# Editing a minibinder against a Bacillus PemK/MazF toxin

A phenylalanine projected from a strand at the center of this site, with aspartates to one side and a serine and an alanine on a strand to the other. The target was a Bacillus toxin of the PemK/MazF family, part of a type II toxin-antitoxin system, and the binder was an 81-residue helical protein. All structures and binding effects described here were computed, not measured.

Target sequence: MIQVGDIYLVEVAFEDDPSKSKPRPVVIIDVDKNNNVTFLAISEITSQSPSNPPKYYDQFKSPINKWKQAGLDKMSYVKTHKISAIQDRELKRYLGKMEFEDLYRAIEKIKDNLK

Starting binder sequence: MSEKEKKEAEKLYREGLNIIKNKNGKASLKAKRRAIFEVMEEISKYEGIEDEDLAYKLYYIMGQLLVLALEFKEKLEKEKQ

Structure prediction before any mutation:
Amino acid sequence: MIQVGDIYLVEVAFEDDPSKSKPRPVVIIDVDKNNNVTFLAISEITSQSPSNPPKYYDQFKSPINKWKQAGLDKMSYVKTHKISAIQDRELKRYLGKMEFEDLYRAIEKIKDNLK
Amino acid sequence: MSEKEKKEAEKLYREGLNIIKNKNGKASLKAKRRAIFEVMEEISKYEGIEDEDLAYKLYYIMGQLLVLALEFKEKLEKEKQ
């Protein structure tokens, strides 16, 4: 059963070459299930730390402090500005579950980005 | 985000809400929440826009739709209590 806070790999097409894709970790932010179809709101996870000097989108990175417990292999961040919706059939591989404090921080930042 | 970009994002957000309202007139909260996800998934098919201003507008709209979907979820949970 897919739950909020779960982390999965999803194939993401390259913007400059859509014929190519690579798996990217995403966190499940919201789940809507009906009869046979489950929609998922997701946000992409990156291991790329904010730059120095910071790039514009670095401001939206929310740290996953307990990345090891979540099943990630290094310090990572939720890209809270980058929200997508997919169906459950697009998920490729389960990685783990984000710890509550990291998930709460990311969701609050998603809301704060709109203010 | 510039004031121009903010106003464009708000316009696209309101247009998305009008589509949801028109599709689901007096529909239940559950059906309205589903419609928000259907709109979000359709928009997600157009990710990867190289124009940074348009990409930012789409990201902003998706965030607003997600927050709205979360608000409907909270209302649905209160109805169960």
């Amino acid at each position: 059963m897919i739950q909020v806070g779960d982390i999965y790999l999803v194939e993401v097409a390259f913007e400059d070459d859509p014929s190519k894709s690579k798996p990217r970790p995403v966190v499940i932010i919201d789940v809507d299930k009906n009869n046979n179809v489950t929609f998922l709101a997701i946000s992409e996870i990156t291991s790329q730390s904010p730059s120095n000097p910071p790039k514009y989108y670095d401001q939206f990175k929310s740290p996953i402090n307990k990345w090891k417990q979540a099943g990630l292999d290094k310090m990572s961040y939720v890209k809270t500005h980058k929200i997508s919706a997919i169906q459950d059939r697009e998920l490729k591989r389960y990685l783990g579950k984000m710890e509550f404090e990291d998930l709460y921080r990311a969701i609050e930042k998603i809301k704060d980005n709109l203010k | 985000m510039s004031e121009k970009e903010k106003k464009e994002a708000e316009k696209l957000y309101r247009e998305g809400l009008n589509i949801i309202k028109n599709k689901n007139g007096k529909a239940s909260l559950k059906a309205k929440r589903r419609a928000i996800f259907e709109v979000m998934e359709e928009i997600s098919k157009y990710e990867g826009i190289e124009d940074e201003d348009l990409a930012y507008k789409l990201y902003y709209i998706m965030g607003q739709l997600l927050v709205l979907a979360l608000e409907f979820k909270e209302k649905l949970e209160k109805e169960k209590q």

That phenylalanine, the target's Phe39, lay against Arg34, Phe37, Glu38 and Glu41 of the binder's second helix. The binder's Arg33, Arg34 and Lys73 formed salt bridges with the aspartates, Asp30 and Asp32, while its third helix covered the target's Ile29, Ile83 and Leu114. Each mutant was built on, and compared with, the working design, meaning the best so far.

## Ser44Thr and Glu47Gln

Ser44Thr with Glu47Gln was expected to enhance affinity. On the second helix, threonine kept serine's hydrogen bond to the backbone of the target's Ala85. In the following loop, glutamine kept glutamate's bond to target Ser84 and added one to the Ile83 backbone. An amide can donate hydrogen bonds where a carboxylate cannot, which may explain the gain, though the edits were not separated. Both entered the working design.

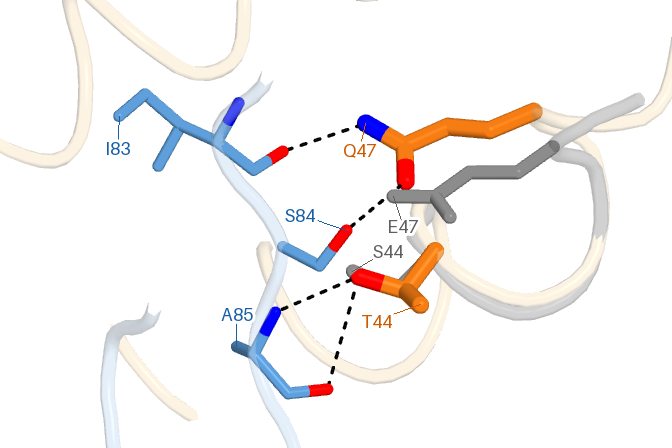
Glu47Gln and Ser44Thr are shown by target Ile83, Ser84 and Ala85, with old side chains gray, new ones orange and target residues blue. Throughout, dashed lines are the polar contacts of just the one model drawn; the text goes by what most predictions agree on, which may be fewer bonds.

## Arg34Lys and Glu41Gln

Predicted binding was essentially unchanged by Arg34Lys and Glu41Gln, and neither was kept. Lysine retained packing on the target's Asn34 but lost arginine's salt bridge to Asp32, its backbone hydrogen bonds and its contact with Phe39. Gln41 still bonded to target Gln87 and removed a negative charge near Glu90, although it no longer touched Ala85. Relief of repulsion may have offset the losses.

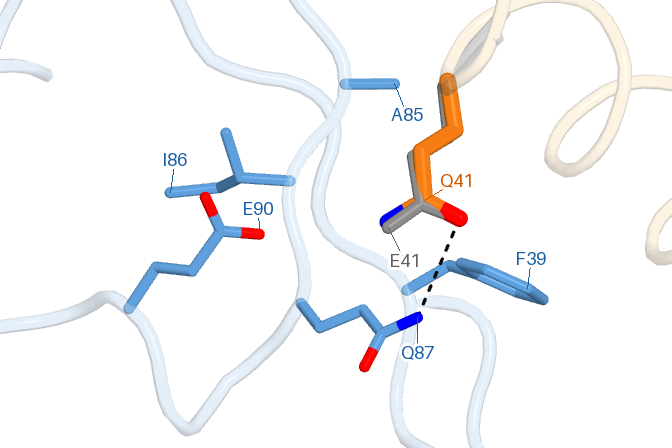
Glu41Gln is shown with target Phe39, Ala85, Gln87 and Glu90.

## Ile49Val and Tyr60Arg

The calculation was indifferent to Ile49Val with Tyr60Arg, so the working design stood. Either loop residue at 49 only grazed the target's Glu15. On the third helix, Tyr60 had rested on target Leu114 and bonded to its backbone, whereas arginine bonded to the backbone of Asn113. This end of the target apparently accepted either arrangement.

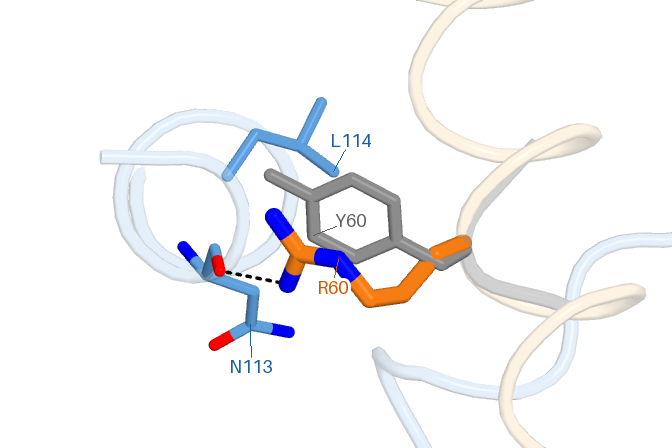
Tyr60Arg is shown beside target Asn113 and Leu114.

## Glu41Asp and Leu66Gln

Predicted binding was weaker with Glu41Asp and Leu66Gln, which were dropped. The shorter aspartate lost the target's Ala85 and Gln87 yet remained near the like charge of Glu90. On the third helix, Leu66 had nestled among target Ile29, Ile83 and Ile110. Glutamine gained a hydrogen bond to Asp30 but lost Ile110, and its polar amide probably suited these isoleucines poorly. Either edit could have been responsible.

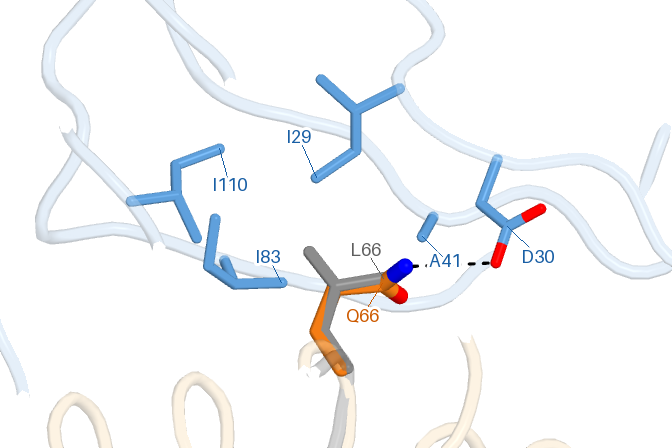
Leu66Gln is shown among target Ile29, Asp30, Ile83 and Ile110.

## Tyr13Arg and Glu41Ala

The calculation favored Tyr13Arg with Glu41Ala, and both were carried forward. Position 13, on the first helix, had no lasting target contact in either form. Ala41 still touched the target's Phe39 and Ala85, giving up the bond to Gln87 along with the charge near Glu90. Less repulsion was a possible reason, but this pair could not show which edit mattered.

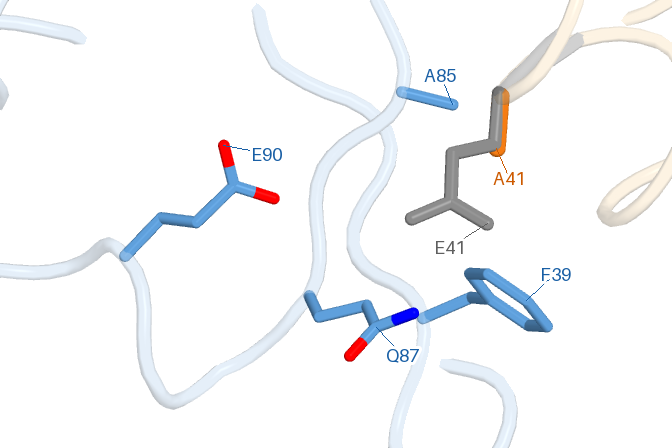
Glu41Ala is shown with target Phe39, Ala85, Gln87 and Glu90.

## Gly48Ser and Leu66Arg

Gly48Ser with Leu66Arg was expected to reduce affinity and was not adopted. In the loop, Ser48 gained packing on the target's Phe14 and hydrogen bonds to Asp16. Arg66, however, lost Ile110, while the binder's Val67 came away from target Lys111 and Leu114, and its Leu70 from Asp30. A long, charged side chain among the isoleucines may have unseated the third helix, although the serine could also have contributed.

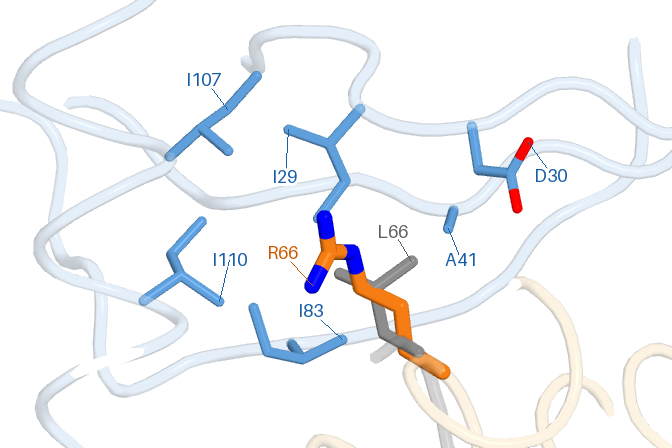
Leu66Arg is shown with target Ile29, Ile83, Ile107 and Ile110.

## Tyr59Asp

Tyr59Asp made no clear difference to predicted affinity and was set aside. This third-helix tyrosine had lain against the target's Lys82, and aspartate formed a salt bridge with it instead. Lysine offers both a hydrocarbon stem and a charged tip, so the two interactions may have been of similar worth.

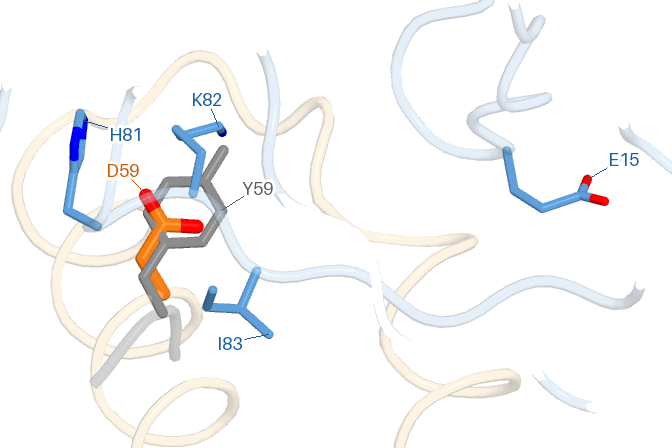
Tyr59Asp is shown near target Glu15, His81, Lys82 and Ile83.

## Glu5Asp

With Glu5Asp, predicted binding stayed level and the working design was retained. The edit shortened a first-helix side chain without altering its charge, and neither version engaged the target consistently.

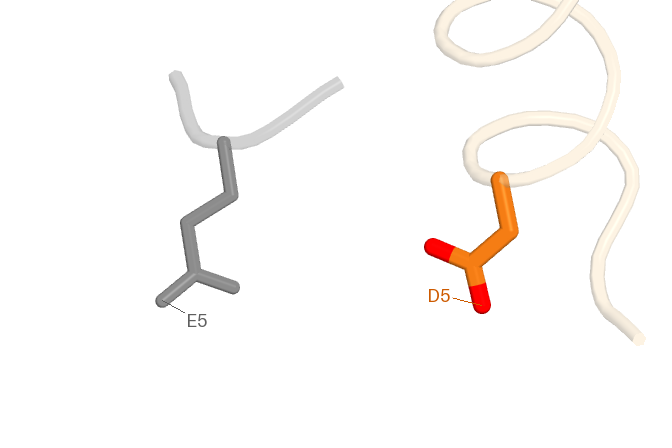
Glu5Asp is shown with the old binder laid onto the new pose and no target residue close enough to draw.

## Tyr56Lys

The calculation neither favored nor disfavored Tyr56Lys, which was not kept. The binder's Tyr56, on the third helix, had packed against the target's Tyr57 and Phe60. Lysine lay against the target's own Tyr56 instead, while binder Tyr59 picked up Tyr57. That exchange may have compensated for the missing ring.

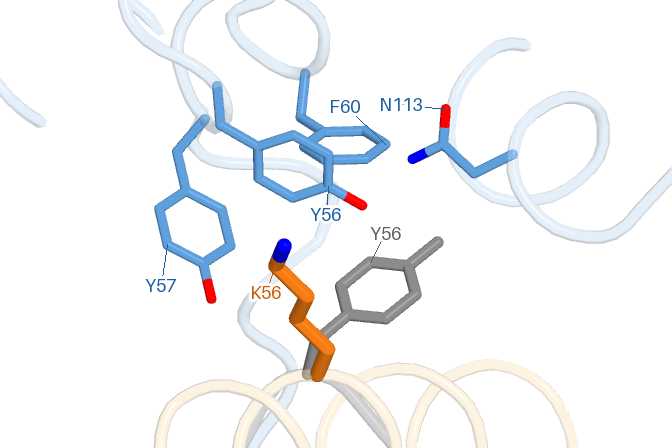
Tyr56Lys is shown with the target's Tyr56, Tyr57, Phe60 and Asn113.

## Lys75Glu

Predicted binding was stronger with Lys75Glu, and it joined the working design. Neither residue at this third-helix position held a contact with the target. Elsewhere, the binder's Phe37 regained contact with target Leu40, and binder Tyr56 lost target Phe60. These small shifts did not explain the gain.

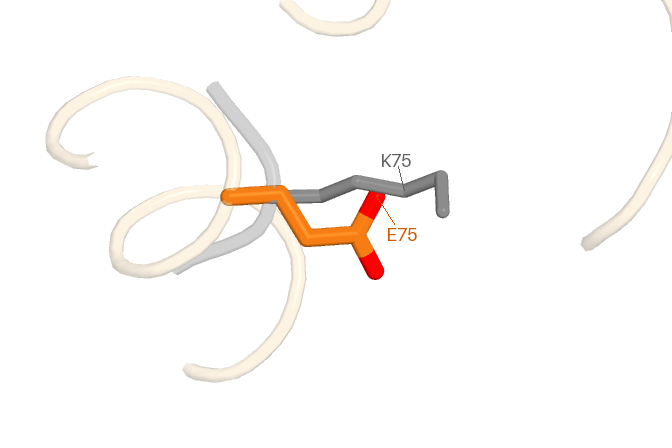
Lys75Glu is shown with no target residue near enough to draw.

## Met62Lys and Lys73Glu

Met62Lys with Lys73Glu, both on the third helix, was strongly disfavored by the calculation and discarded. Lys62 preserved methionine's packing on the target's Ile83 and Ser84 and bonded to the Ile83 backbone, but the binder's Gln47 lost its bonds to both residues. Glu73 forfeited the salt bridge to target Asp30, and binder Leu66 lost Ile110. Displacement of Gln47 and charge reversal near the aspartate were both plausible causes.

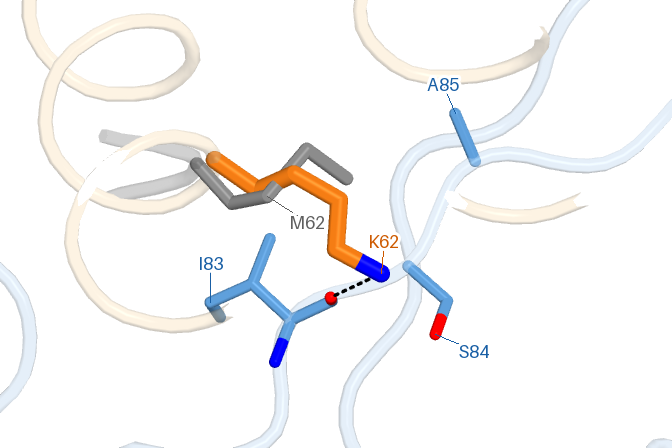
Met62Lys is shown against target Ile83, Ser84 and Ala85.

## Ile49Val and Lys73Arg

Ile49Val with Lys73Arg was expected to leave affinity about the same, and neither edit was taken up. Position 49 had no stable target contact before or after. Arg73 maintained the salt bridge to the target's Asp30, packed against it and bonded to the Ile29 backbone. The positive charge seemed to suffice, with no evident return on the extra contacts.

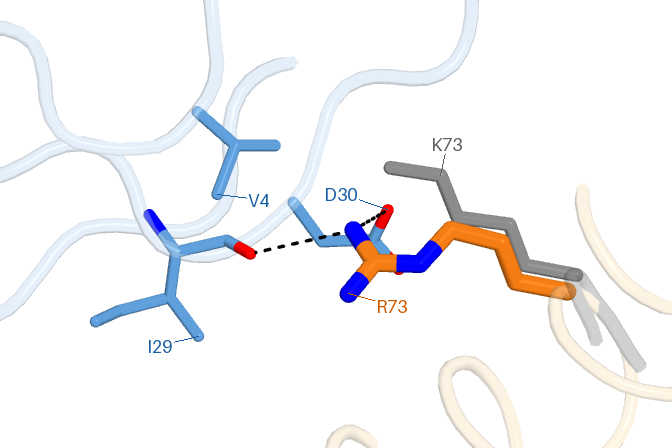
Lys73Arg is shown with target Val4, Ile29 and Asp30.

## Thr44Ile and Ala69Glu

Predicted binding was much weaker for Thr44Ile with Ala69Glu, and both were rejected. Isoleucine still touched the target's Ser84 but had no hydroxyl to bond to the Ala85 backbone. On the third helix, Ala69 had only brushed target Asp30, whereas glutamate pressed a like charge against it. The binder's Tyr60 also lost its bond to target Leu114. Both edits had a chemical drawback, so their shares remained uncertain.

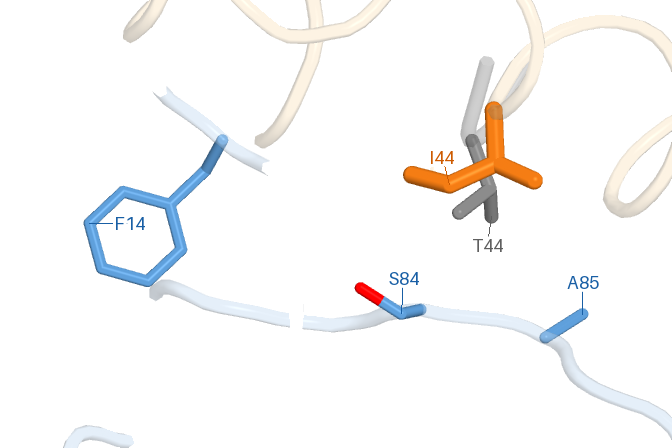
Thr44Ile is shown with target Phe14, Ser84 and Ala85.

## Arg33His and Tyr59Phe

No appreciable change in affinity was predicted for Arg33His with Tyr59Phe, and the working design stayed. Histidine replaced arginine's salt bridges to the target's Asp30 and Asp32 with hydrogen bonds. The bond to the Val31 backbone passed to the binder's Lys73, which may have cushioned the change. Phe59 packed on target Lys82 as tyrosine had, suggesting that the hydroxyl was dispensable.

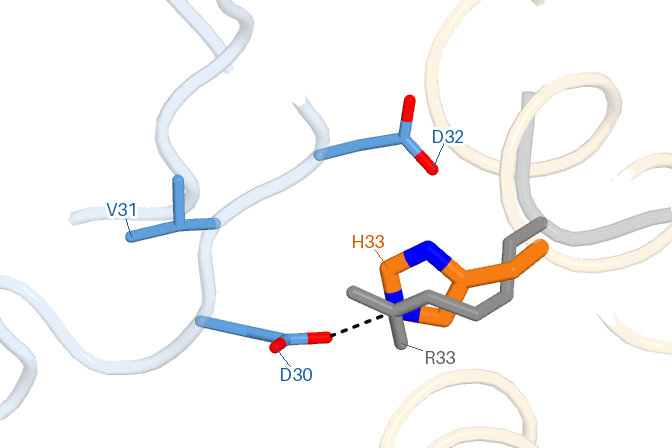
Arg33His is shown facing target Asp30, Val31 and Asp32.

## Gln47Tyr

Gln47Tyr was expected to reduce affinity sharply and was abandoned. Glutamine had bonded to the target's Ser84 and the Ile83 backbone, but the mutant could not be placed reliably on the target, so its contacts were unknown. As a single edit, it showed that the calculation was sensitive to this loop position, perhaps because a bulky ring could not stand in for the flexible amide.

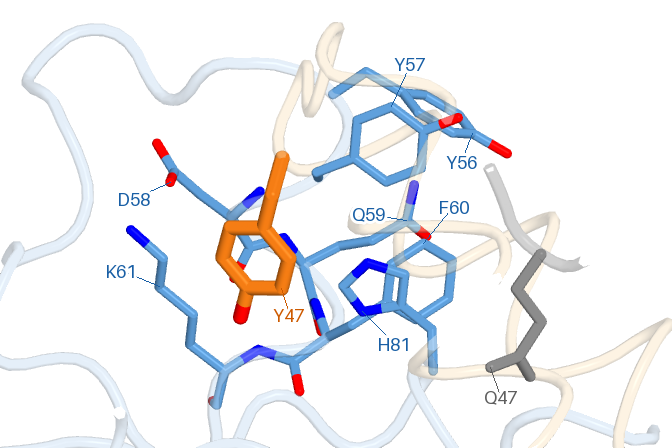
The Gln47Tyr mutant is laid onto the earlier design's pose, near the target's Tyr56 through Lys61 and His81.

## Ala41Glu

Restoring glutamate through Ala41Glu left predicted binding much as it was, so alanine remained. Glutamate kept the contact with the target's Phe39 and recovered Ala85 and the bond to Gln87, along with its proximity to Glu90. These effects may have balanced. The result cast doubt on crediting alanine alone for the earlier gain from Tyr13Arg and Glu41Ala.

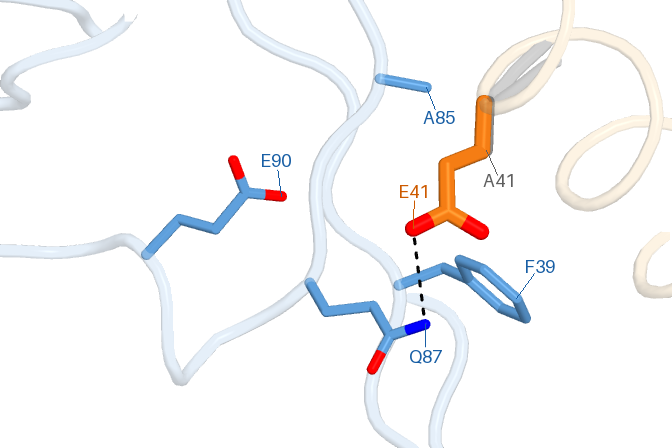
Ala41Glu is shown with target Phe39, Ala85, Gln87 and Glu90.

## Thr44Trp and Ile49Arg

The calculation heavily disfavored Thr44Trp with Ile49Arg, and neither was retained. Tryptophan bonded to the target's Ser84 and reached Ile86, but the bond to the Ala85 backbone disappeared, as did the one from binder Gln47 to target Ile83. Arg49 merely skimmed target Pro18. Crowding by the large ring seemed the likelier cause, though it was not tested alone.

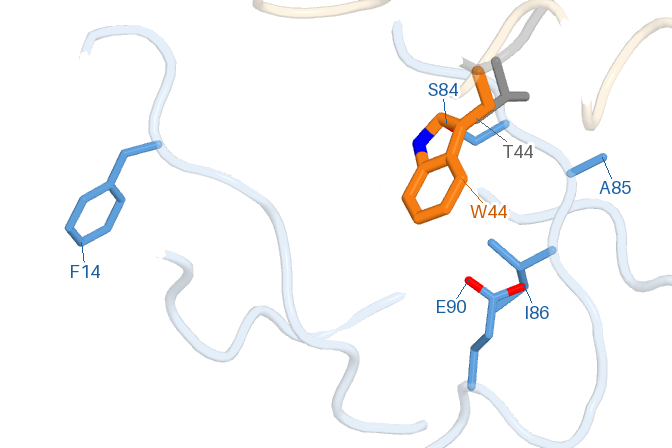
Thr44Trp is shown with target Phe14, Ser84, Ala85 and Ile86.

## Gln47Asn and Ala69Phe

A large drop in affinity was predicted for Gln47Asn with Ala69Phe, and the working design was kept. No trustworthy pose emerged, leaving any explanation tentative. Asparagine may have been too short to reach the target's Ile83 and Ser84, or phenylalanine too large for the space beside Asp30.

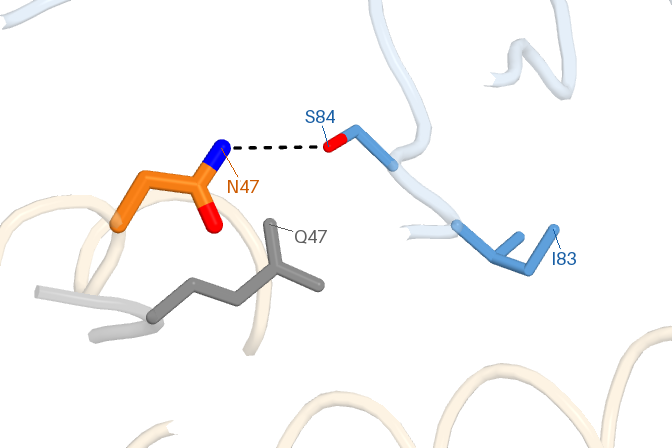
Gln47Asn is shown beside target Ile83 and Ser84.

## The final design and what the target favored

The best design carried Tyr13Arg, Glu41Ala, Ser44Thr, Glu47Gln and Lys75Glu. Its predicted binding was much stronger than that of the starting binder, and its interface was modelled with confidence.

Final binder sequence: MSEKEKKEAEKLRREGLNIIKNKNGKASLKAKRRAIFEVMAEITKYQGIEDEDLAYKLYYIMGQLLVLALEFKEELEKEKQ

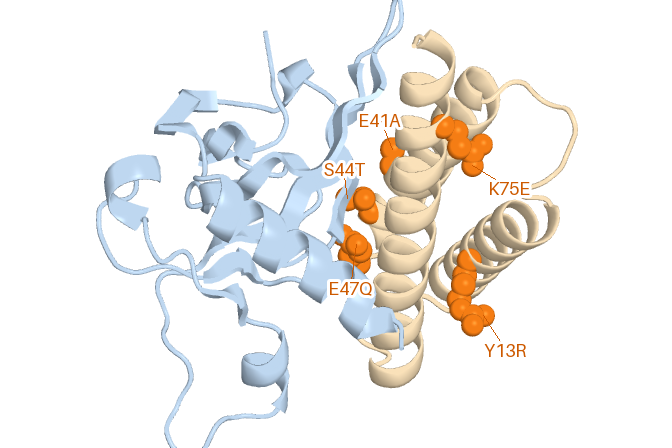
The final complex is shown with the target pale blue, the binder pale orange and side chains that differ from the start as orange spheres.

The predictions favored precise polar contacts along the target's Ile83 to Ala85 strand, made by a small hydroxyl side chain at binder position 44 and glutamine at 47. They also favored leucine at 66 against the target's isoleucines, and lysine or arginine at 73 facing Asp30. The binder's Phe37, spanning the strands around target Phe39, and Val67, against Leu114, contributed packing but were never edited.

Binder Arg33 and Arg34 paired with the target's aspartates, although mutants with histidine at 33 or lysine at 34 were tolerated. Positions 41, 56, 59 and 60 also accepted varied chemistry. Arg13 and Glu75 came with predicted gains that no direct contact explained.

The clearest edit to avoid was tyrosine at binder position 47. With less certainty, because they came from paired edits, the predictions also argued against asparagine at 47, larger hydrophobic residues at 44, lysine at 62, polar or charged residues at 66, bulk at 69, and acidic side chains at 69 or 73 beside the target's Asp30.